# Editing a nanobody against a bacterial NIPSNAP domain protein

The target was a bacterial NIPSNAP domain-containing protein, or possibly one domain of it. Its site combined a helical stretch, bearing charged, polar and aliphatic side chains, with a largely aromatic surface formed by neighboring helices and strands.

Target sequence: MISVHIRYEIDPEQTADFEEYGRRWIALINRFGGTHHGYFLPSEGDSDVAYAVFSFPSLAEYEQYRIDSTTDPECQEAFELARRTGCIKRYERRFLRPVL

The binder was a nanobody of 119 residues, numbered here sequentially rather than by an antibody scheme.

Starting sequence: QWQLVESGGGLVQAGGSLRLSCTASGFTVSTYDMGWYRQTAGNEREWVAFIFSSGSLRYADSVKGRFTISRDNAKNTVYLQMNSLKPEDTAVYYCATLETWPPGPGLYWGQGTPVTVSS

Structure prediction before any mutation:
Amino acid sequence: MISVHIRYEIDPEQTADFEEYGRRWIALINRFGGTHHGYFLPSEGDSDVAYAVFSFPSLAEYEQYRIDSTTDPECQEAFELARRTGCIKRYERRFLRPVL
Amino acid sequence: QWQLVESGGGLVQAGGSLRLSCTASGFTVSTYDMGWYRQTAGNEREWVAFIFSSGSLRYADSVKGRFTISRDNAKNTVYLQMNSLKPEDTAVYYCATLETWPPGPGLYWGQGTPVTVSS
């Protein structure tokens, strides 16, 4: 199993759009055979940092999801939402081995 | 601004070979997952081959053993060597990056290079 951890720097004026982006990707990751562990938006403290965590059974299955998502209309719409709104300024992605 | 420019397409006889090139600007090809798709008339685009930033390679079953994807980091270019071409390989070939938005444009395609394999 591999965990994918994303730290987002978001536009604090566009948090509603980022929240919608997150809701869409929770469903999409689950549909592609992953398990989404949630999006975590600012509450108290910093206003511009969010996190997401999801997992796949293997790196190979994550790689296949990446390939398949490029032609999926719902994935295209989610990418366009983030692009159009500018809700995401930058991100870091890490691949970690879970201990459960 | 990110750009992908495909070249190397054309007309070739069945059994022949072509090498497609995809030159990137605005980003480094070794940092991202890169791949080739193709589209025939009236059909959806289908993936052909991928080279991941890790160096992992993946091929569609229909091209295994005939096509080879590679990259030249010094030229910031990804190649698709296509051997033993068949008429069913006739399509417009697209280079793509698999970067999830952001920092890149997310799902980004070149404009495509047409390949025609005559019987």

Each design was made from, and compared with, the best one so far, called the current lead. All structures and effects reported here were computed predictions, plausible but untested by experiment.

## Ser56Asn + Thr100Asp + Trp101Phe

In the binder's CDR2 loop, Ser56 grazed target Glu63. In CDR3, Thr100 contacted target Phe79 and Tyr91, while Trp101 lay against target Phe79, Arg83 and Ile88. The edits were predicted to strengthen binding and were carried forward.

Asn56 hydrogen-bonded to target Glu63, Asp100 formed salt bridges with target Arg66 and Arg93, and Phe101 retained the Phe79 and Ile88 contacts while its backbone bonded to target Tyr21. An acid between two arginines plausibly helped, although no edit was tested alone.

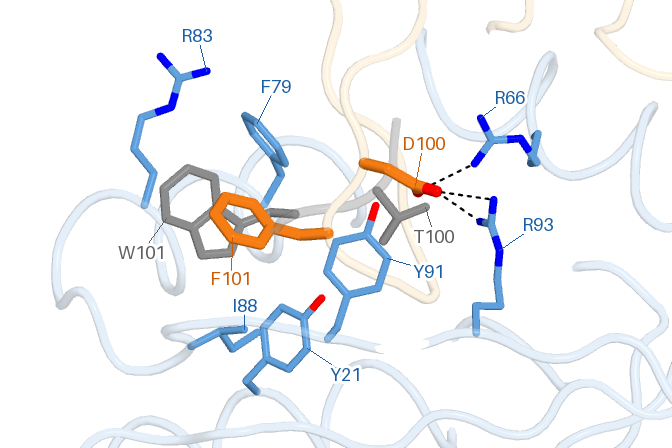
Trp101Phe and Thr100Asp, with old side chains gray, new ones orange, and target residues including Arg66, Phe79 and Arg93 blue. The close-ups each come from a single predicted structure, whose polar contacts are dashed; the description keeps to bonds found in a majority of the models.

## Phe52Asn + Asn56Lys + Pro103Trp

Binder Phe52, in CDR2, covered target Glu63 and Ile67, and Asn56 bonded to that glutamate. In CDR3, Pro103 nestled among target Tyr21, Trp25, Ile29 and Phe54. Predicted affinity was lower after these edits.

Asn52 and Lys56 both engaged Glu63, but the binder shifted and Trp103 only brushed target Phe79 and Arg83. Tryptophan was probably too bulky for the proline's pocket.

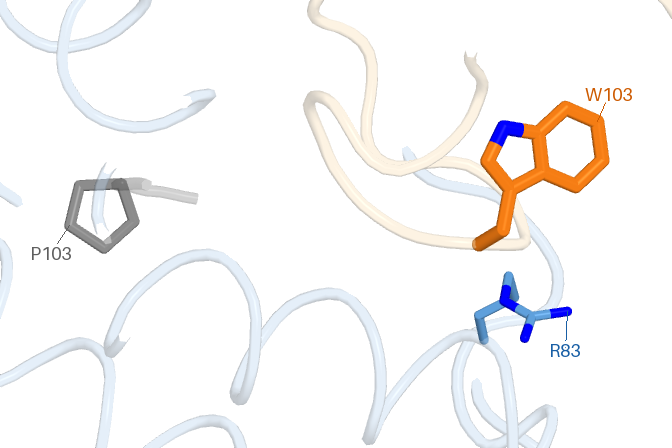
Pro103Trp near target Arg83, with the old binder laid onto the new pose.

## Arg58Gly + Leu107Tyr

Arg58 of CDR2 hydrogen-bonded to target Gln64 and the Ala60 backbone, while Leu107 of CDR3 rested on target Thr70. The calculation strongly disfavored this design, and the binder could not be placed reliably. Glycine cannot supply arginine's side-chain hydrogen bonds, though the larger tyrosine may also have contributed.

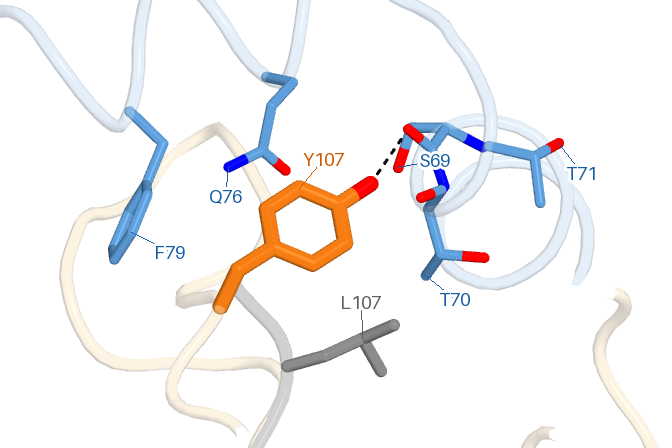
Leu107Tyr with target residues including Thr70, Gln76 and Phe79.

## Asp33Tyr + Arg58Asp

Asp33 of CDR1 formed a salt bridge with target Arg66, and binder Arg58 held target Ala60, Gln64 and Ile67. Replacing both was predicted to weaken binding greatly, and no dependable complex emerged. The likely cause was the loss of polar anchors, whose separate importance remained unresolved.

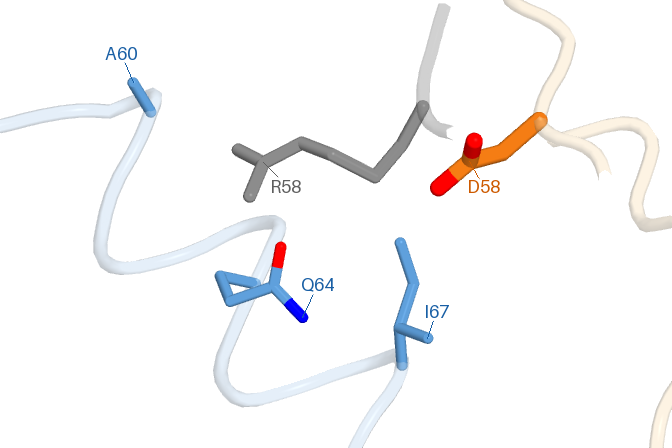
Arg58Asp with target Ala60, Gln64 and Ile67.

## Pro102Val + Leu107Val

Binder Pro102 lay against target Ile6, Tyr91 and Arg93, with backbone hydrogen bonds to Tyr8 and Tyr21; binder Leu107 touched target Thr70. Predicted affinity was essentially unchanged, and the current lead was retained.

In a shifted pose, Val102 met target Lys89, and Val107 reached target Thr70 and Phe79. New contacts from the binder's framework residue Tyr37 may have offset those lost.

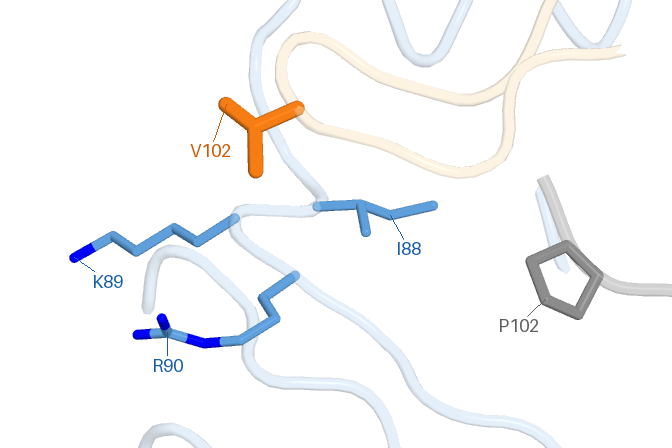
Pro102Val near target Ile88, Lys89 and Arg90, with the old binder superimposed on the new pose.

## Gly106Ser

Gly106 of CDR3 made only marginal contact with target Phe79. The calculation showed no clear preference for serine, and the edit was not adopted. Ser106 leaned on Phe79, but binder Glu99 lost its salt bridge to target Arg83, so gains and losses perhaps canceled.

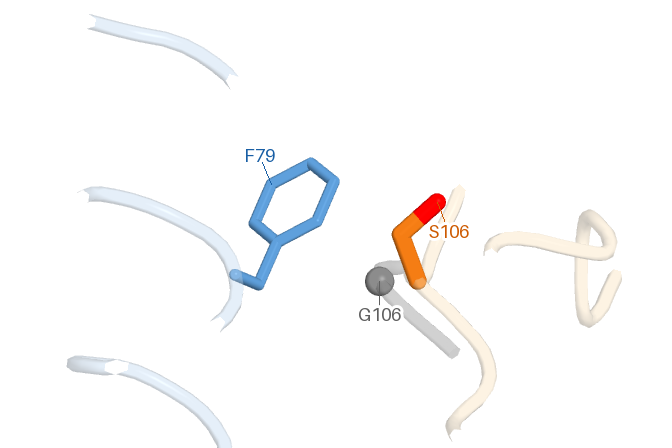
Gly106Ser beside target Phe79.

## Phe52His

The ring of binder Phe52 spanned target Glu63 and Ile67. Histidine in its place was predicted to impair binding. His52 scarcely reached Glu63, and binder Ser54 and Asn56 lost their hydrogen bonds to it. The smaller, more polar ring apparently held CDR2 less well against the helix.

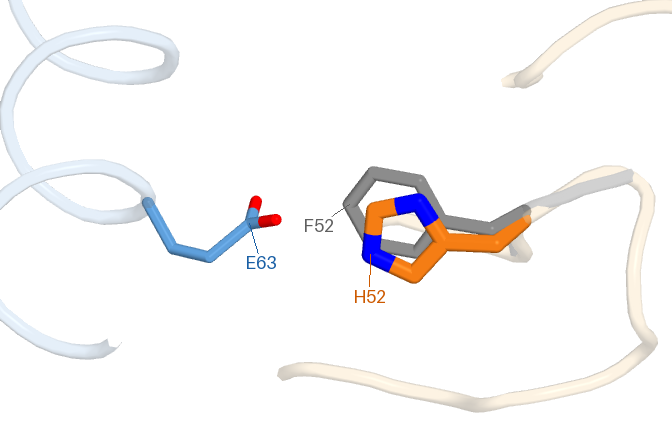
Phe52His near target Glu63, with the old binder laid onto the new pose.

## Leu98Arg + Leu107Gly

These CDR3 leucines contacted target Arg66 and Thr70, respectively. The design was inferior by the score. Arg98 lay on target Thr70 and Phe79, Gly107 had no lasting partner, and the binder moved, taking its Trp47 and Phe50 off target Ile67. Repulsion from Arg66 or lost nonpolar packing could each account for this.

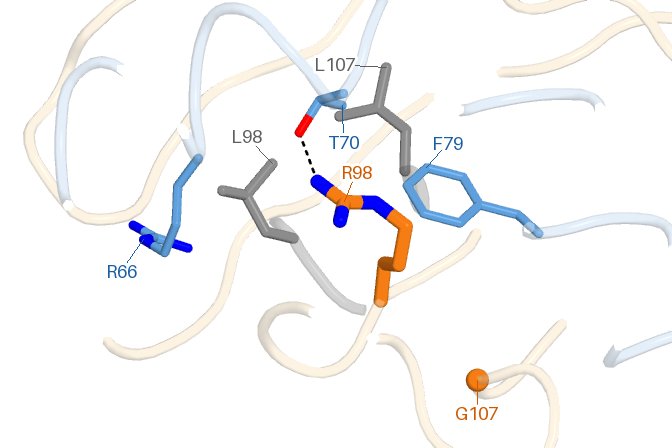
Leu98Arg and Leu107Gly with target Arg66, Thr70 and Phe79.

## Asp33Glu

Binder Asp33 was paired with target Arg66. Lengthening this acid was predicted to improve binding, and the design became the current lead.

Glu33 kept the salt bridge, while binder Leu98 gained contact with target Thr70, and binder Pro103 with target Ile6 and Arg66. The extra methylene may have let CDR3 settle more closely.

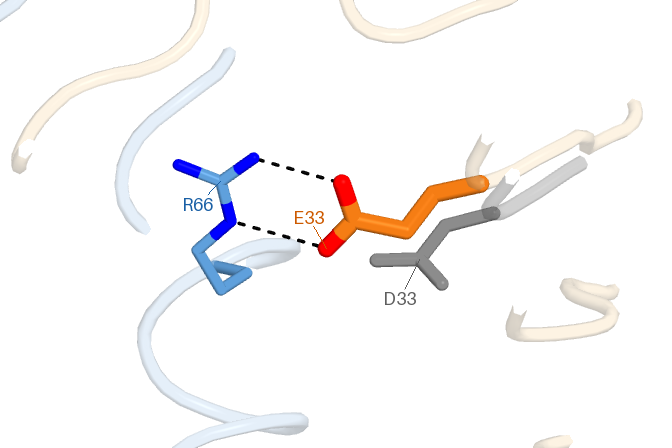
Asp33Glu beside target Arg66.

## Gly104Ala

Gly104 of CDR3 skimmed target Tyr21, Trp25, Tyr65, Arg66 and Phe79. With alanine there, predicted affinity was lower. The pose changed, Ala104 lay on target Ala82 and Arg83, and binder Phe101 lost its contacts with Tyr21 and Phe79. This position probably required glycine's small size or backbone freedom.

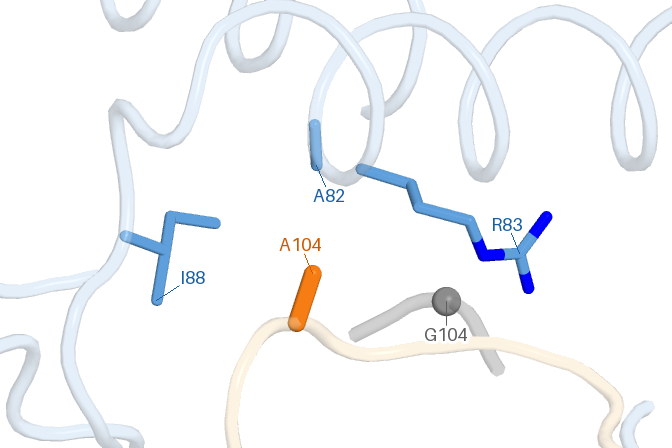
Gly104Ala near target Ala82, Arg83 and Ile88, with the old binder overlaid on the new pose.

## Pro105Ala + Gly106Ser

Binder Pro105 sat against target Arg66 and Thr70, and Gly106 lightly touched target Phe79. The calculation favored the pair, and both edits were kept.

The Ala105 backbone and Ser106 each hydrogen-bonded to target Gln76, and Ser106 also packed against Phe79. Because serine alone had been neutral in an earlier lead, removing the proline may have freed the loop to reach Gln76.

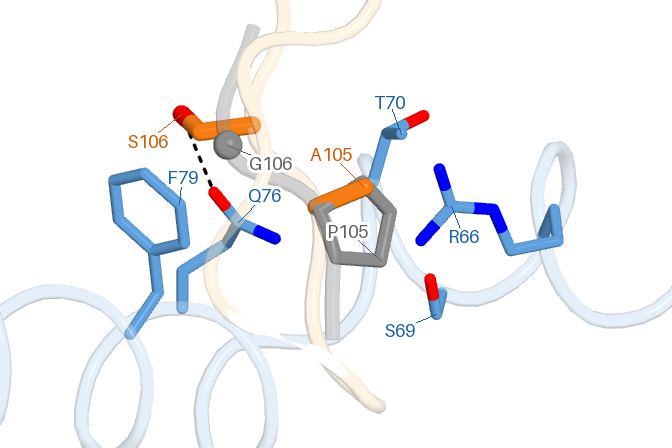
Pro105Ala and Gly106Ser with target residues including Arg66, Gln76 and Phe79.

## Glu33Asp + Glu99Arg

Binder Glu33 formed a salt bridge with target Arg66; Glu99, in CDR3, formed another with target Arg83 and lay on target Phe79. Predicted affinity was higher with these edits, which passed into the current lead.

The restored Asp33 still paired with Arg66, whereas Arg99 merely grazed Phe79. The contacts did not explain the gain. Since glutamate had earlier been preferred at position 33, Glu99Arg was the likelier contributor, but it was not tested alone.

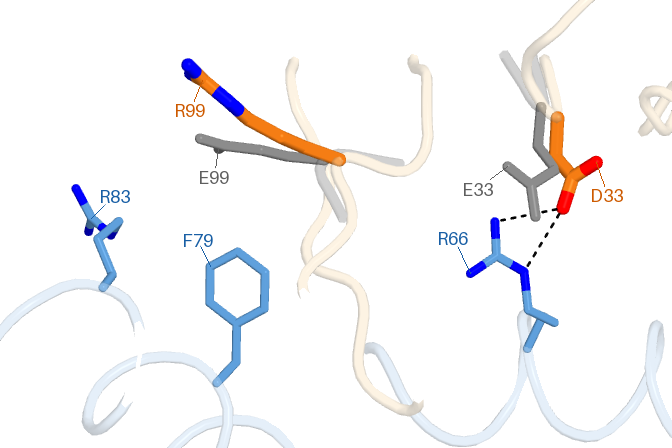
Glu99Arg and Glu33Asp with target Arg66, Phe79 and Arg83.

## Phe52Ser + Phe101Thr

Binder Phe52 covered target Glu63 and Ile67, while binder Phe101 lay among target Phe79, Ala82, Arg83 and Ile88. Exchanging both rings for small polar groups was predicted to impair binding severely. Ser52 hardly touched Glu63, and Thr101 retained only Phe79, suggesting a loss of nonpolar burial at both patches.

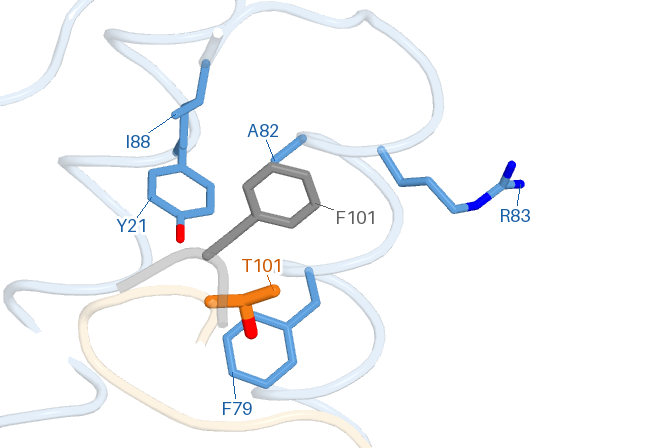
Phe101Thr with target Tyr21, Phe79, Ala82, Arg83 and Ile88.

## Leu107Glu

Binder Leu107 rested against target Thr70. Glutamate was strongly disfavored by the calculation. It found no stable partner, the binder shifted, and its Phe101 lost hold of target Tyr21 and Phe79. A charge here probably paid a desolvation cost that neither leucine nor valine incurred.

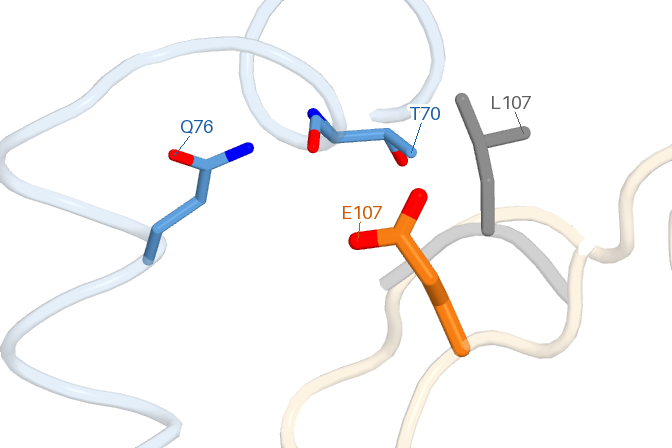
Leu107Glu with target Thr70 and Gln76.

## Phe52Lys + Pro103Ile + Ser106Ile

In the current lead, Phe52 contacted target Glu63 and Ile67, Pro103 occupied the target's aromatic pocket, and Ser106 bonded to target Gln76. The edited design was far inferior by the score and had no trustworthy pose. Three contact regions had probably been disturbed at once, so no single edit could be blamed.

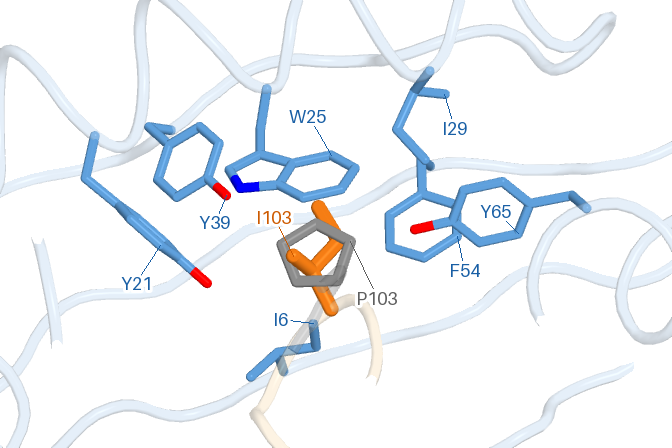
Pro103Ile with target residues including Tyr21, Trp25, Ile29 and Phe54.

## Phe52Thr + Arg99Glu + Phe101Tyr

Binder Phe52 lay on target Glu63 and Ile67, Arg99 brushed target Phe79, and Phe101 contacted target Phe79, Ala82, Arg83 and Ile88. Predicted affinity was much lower for this combination.

Thr52 missed Ile67, Glu99 made no persistent contact, and Tyr101 no longer reached Arg83 or Ile88. The reduced packing seemingly outweighed new hydrogen bonds elsewhere.

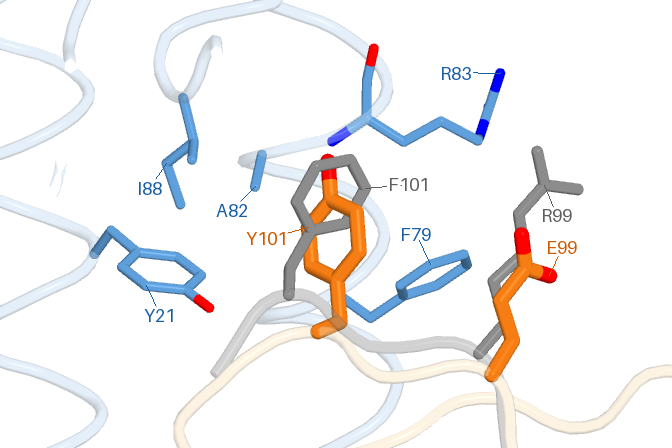
Phe101Tyr and Arg99Glu with target residues including Phe79, Arg83 and Ile88.

## Phe52Asn

Here binder Phe52, which bridged target Glu63 and Ile67, was changed alone. The edit was predicted to weaken binding sharply. Asn52 hydrogen-bonded to Glu63 but lost Ile67, and binder Ser54 and Asn56 released the glutamate. As with histidine, the result suggested that the phenyl ring both buried nonpolar surface and positioned its polar neighbors.

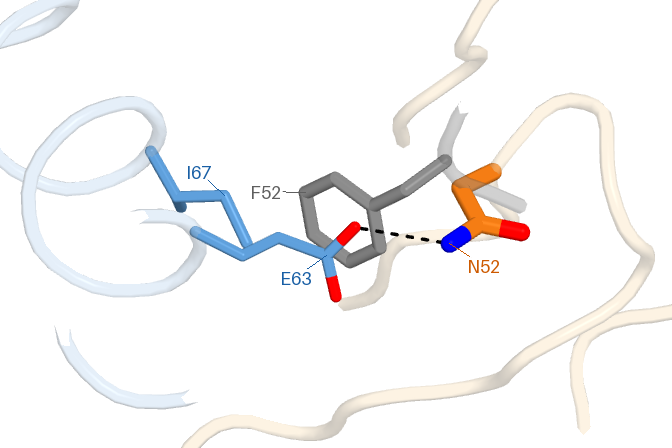
Phe52Asn with target Glu63 and Ile67.

## Arg99Trp + Ala105Asn + Leu107Thr

Within CDR3, Arg99 lay near target Phe79, the Ala105 backbone bonded to target Gln76, and Leu107 touched target Thr70. The calculation heavily disfavored these edits.

In an altered pose, Trp99 engaged target Trp25, Arg66, Ser69, Thr70 and Phe79, and Thr107 stayed on Thr70, but Asn105 lacked a steady contact. Binder Asp100 and Phe101 also lost interactions, so the tryptophan's contacts may have come at the expense of the loop's fit.

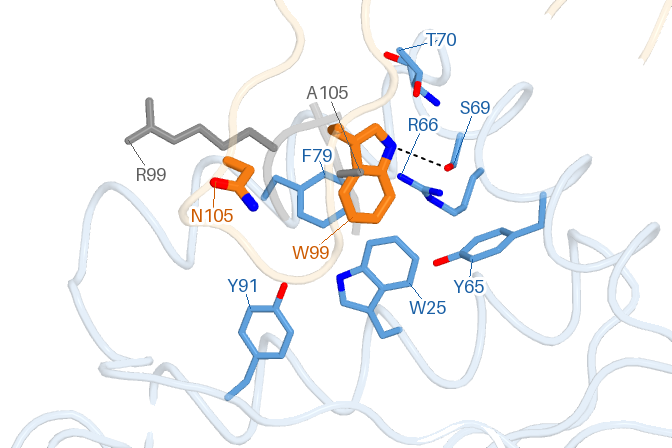
Arg99Trp and Ala105Asn with target residues including Trp25, Ser69, Thr70 and Phe79.

## Ser106Leu

Binder Ser106 hydrogen-bonded to target Gln76 and touched target Phe79. Leucine was predicted to weaken binding. It kept only the Phe79 contact, while binder Phe101 lost target Tyr21, Arg83 and Ile88. Given that glycine had been tolerated here, added bulk probably mattered alongside the missing hydroxyl.

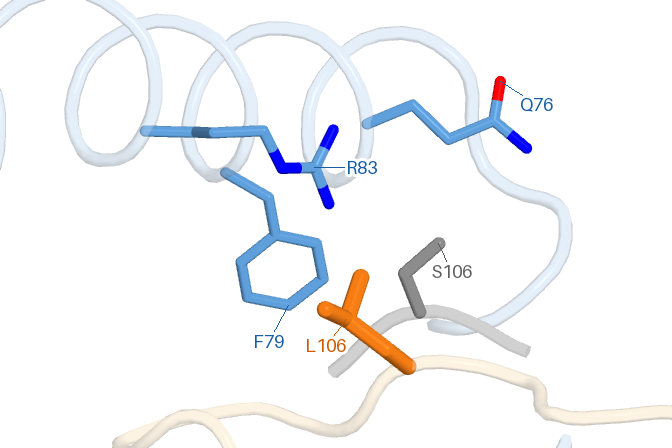
Ser106Leu with target Gln76, Phe79 and Arg83.

## The final design and the target's preferences

The best design overall was the one produced by Glu33Asp + Glu99Arg. Relative to the start, it carried Ser56Asn + Glu99Arg + Thr100Asp + Trp101Phe + Pro105Ala + Gly106Ser, and its predicted affinity was far higher.

Final sequence: QWQLVESGGGLVQAGGSLRLSCTASGFTVSTYDMGWYRQTAGNEREWVAFIFSSGNLRYADSVKGRFTISRDNAKNTVYLQMNSLKPEDTAVYYCATLRDFPPGASLYWGQGTPVTVSS

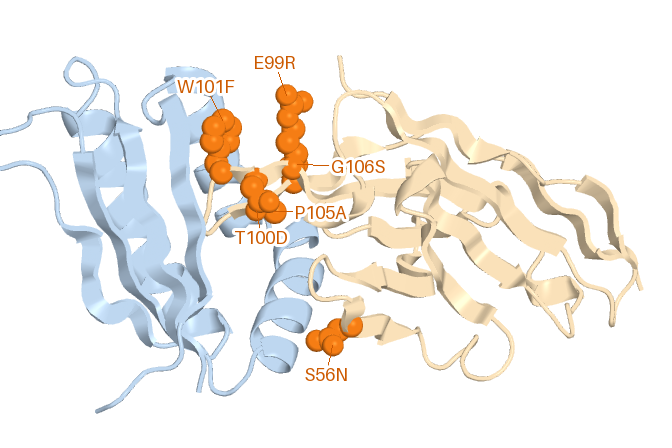
The final complex, with the target pale blue, the binder pale orange, and side chains that differ from the start as orange spheres.

Along the target's helix, the predictions favored nonpolar packing bordered by polar contacts. Binder Trp47, Phe50 and Phe52 covered target Ile67, and every design that replaced Phe52 was disfavored. Binder Ser54, Asn56 and Arg58 supplied hydrogen bonds to target Glu63, Gln64 and Ala60. The target's Arg66 and Arg93 were met by binder acids, with either aspartate or glutamate at position 33 and aspartate at 100.

In CDR3, the favored designs placed Phe101 on the target's Phe79 patch, the compact Pro103 in its aromatic pocket, and a leucine at 107 on its Thr70. They kept glycine at 104 and small residues at 105 and 106 that could bond to target Gln76. Valines at 102 and 107 were tolerated together, and position 99 needed no salt bridge. The predictions argued against polar replacements at 52, added bulk at 104 or 106, and a negative charge at 107. Less certainly, because those edits came only in combinations, they also argued against replacing binder Arg58 or Pro103.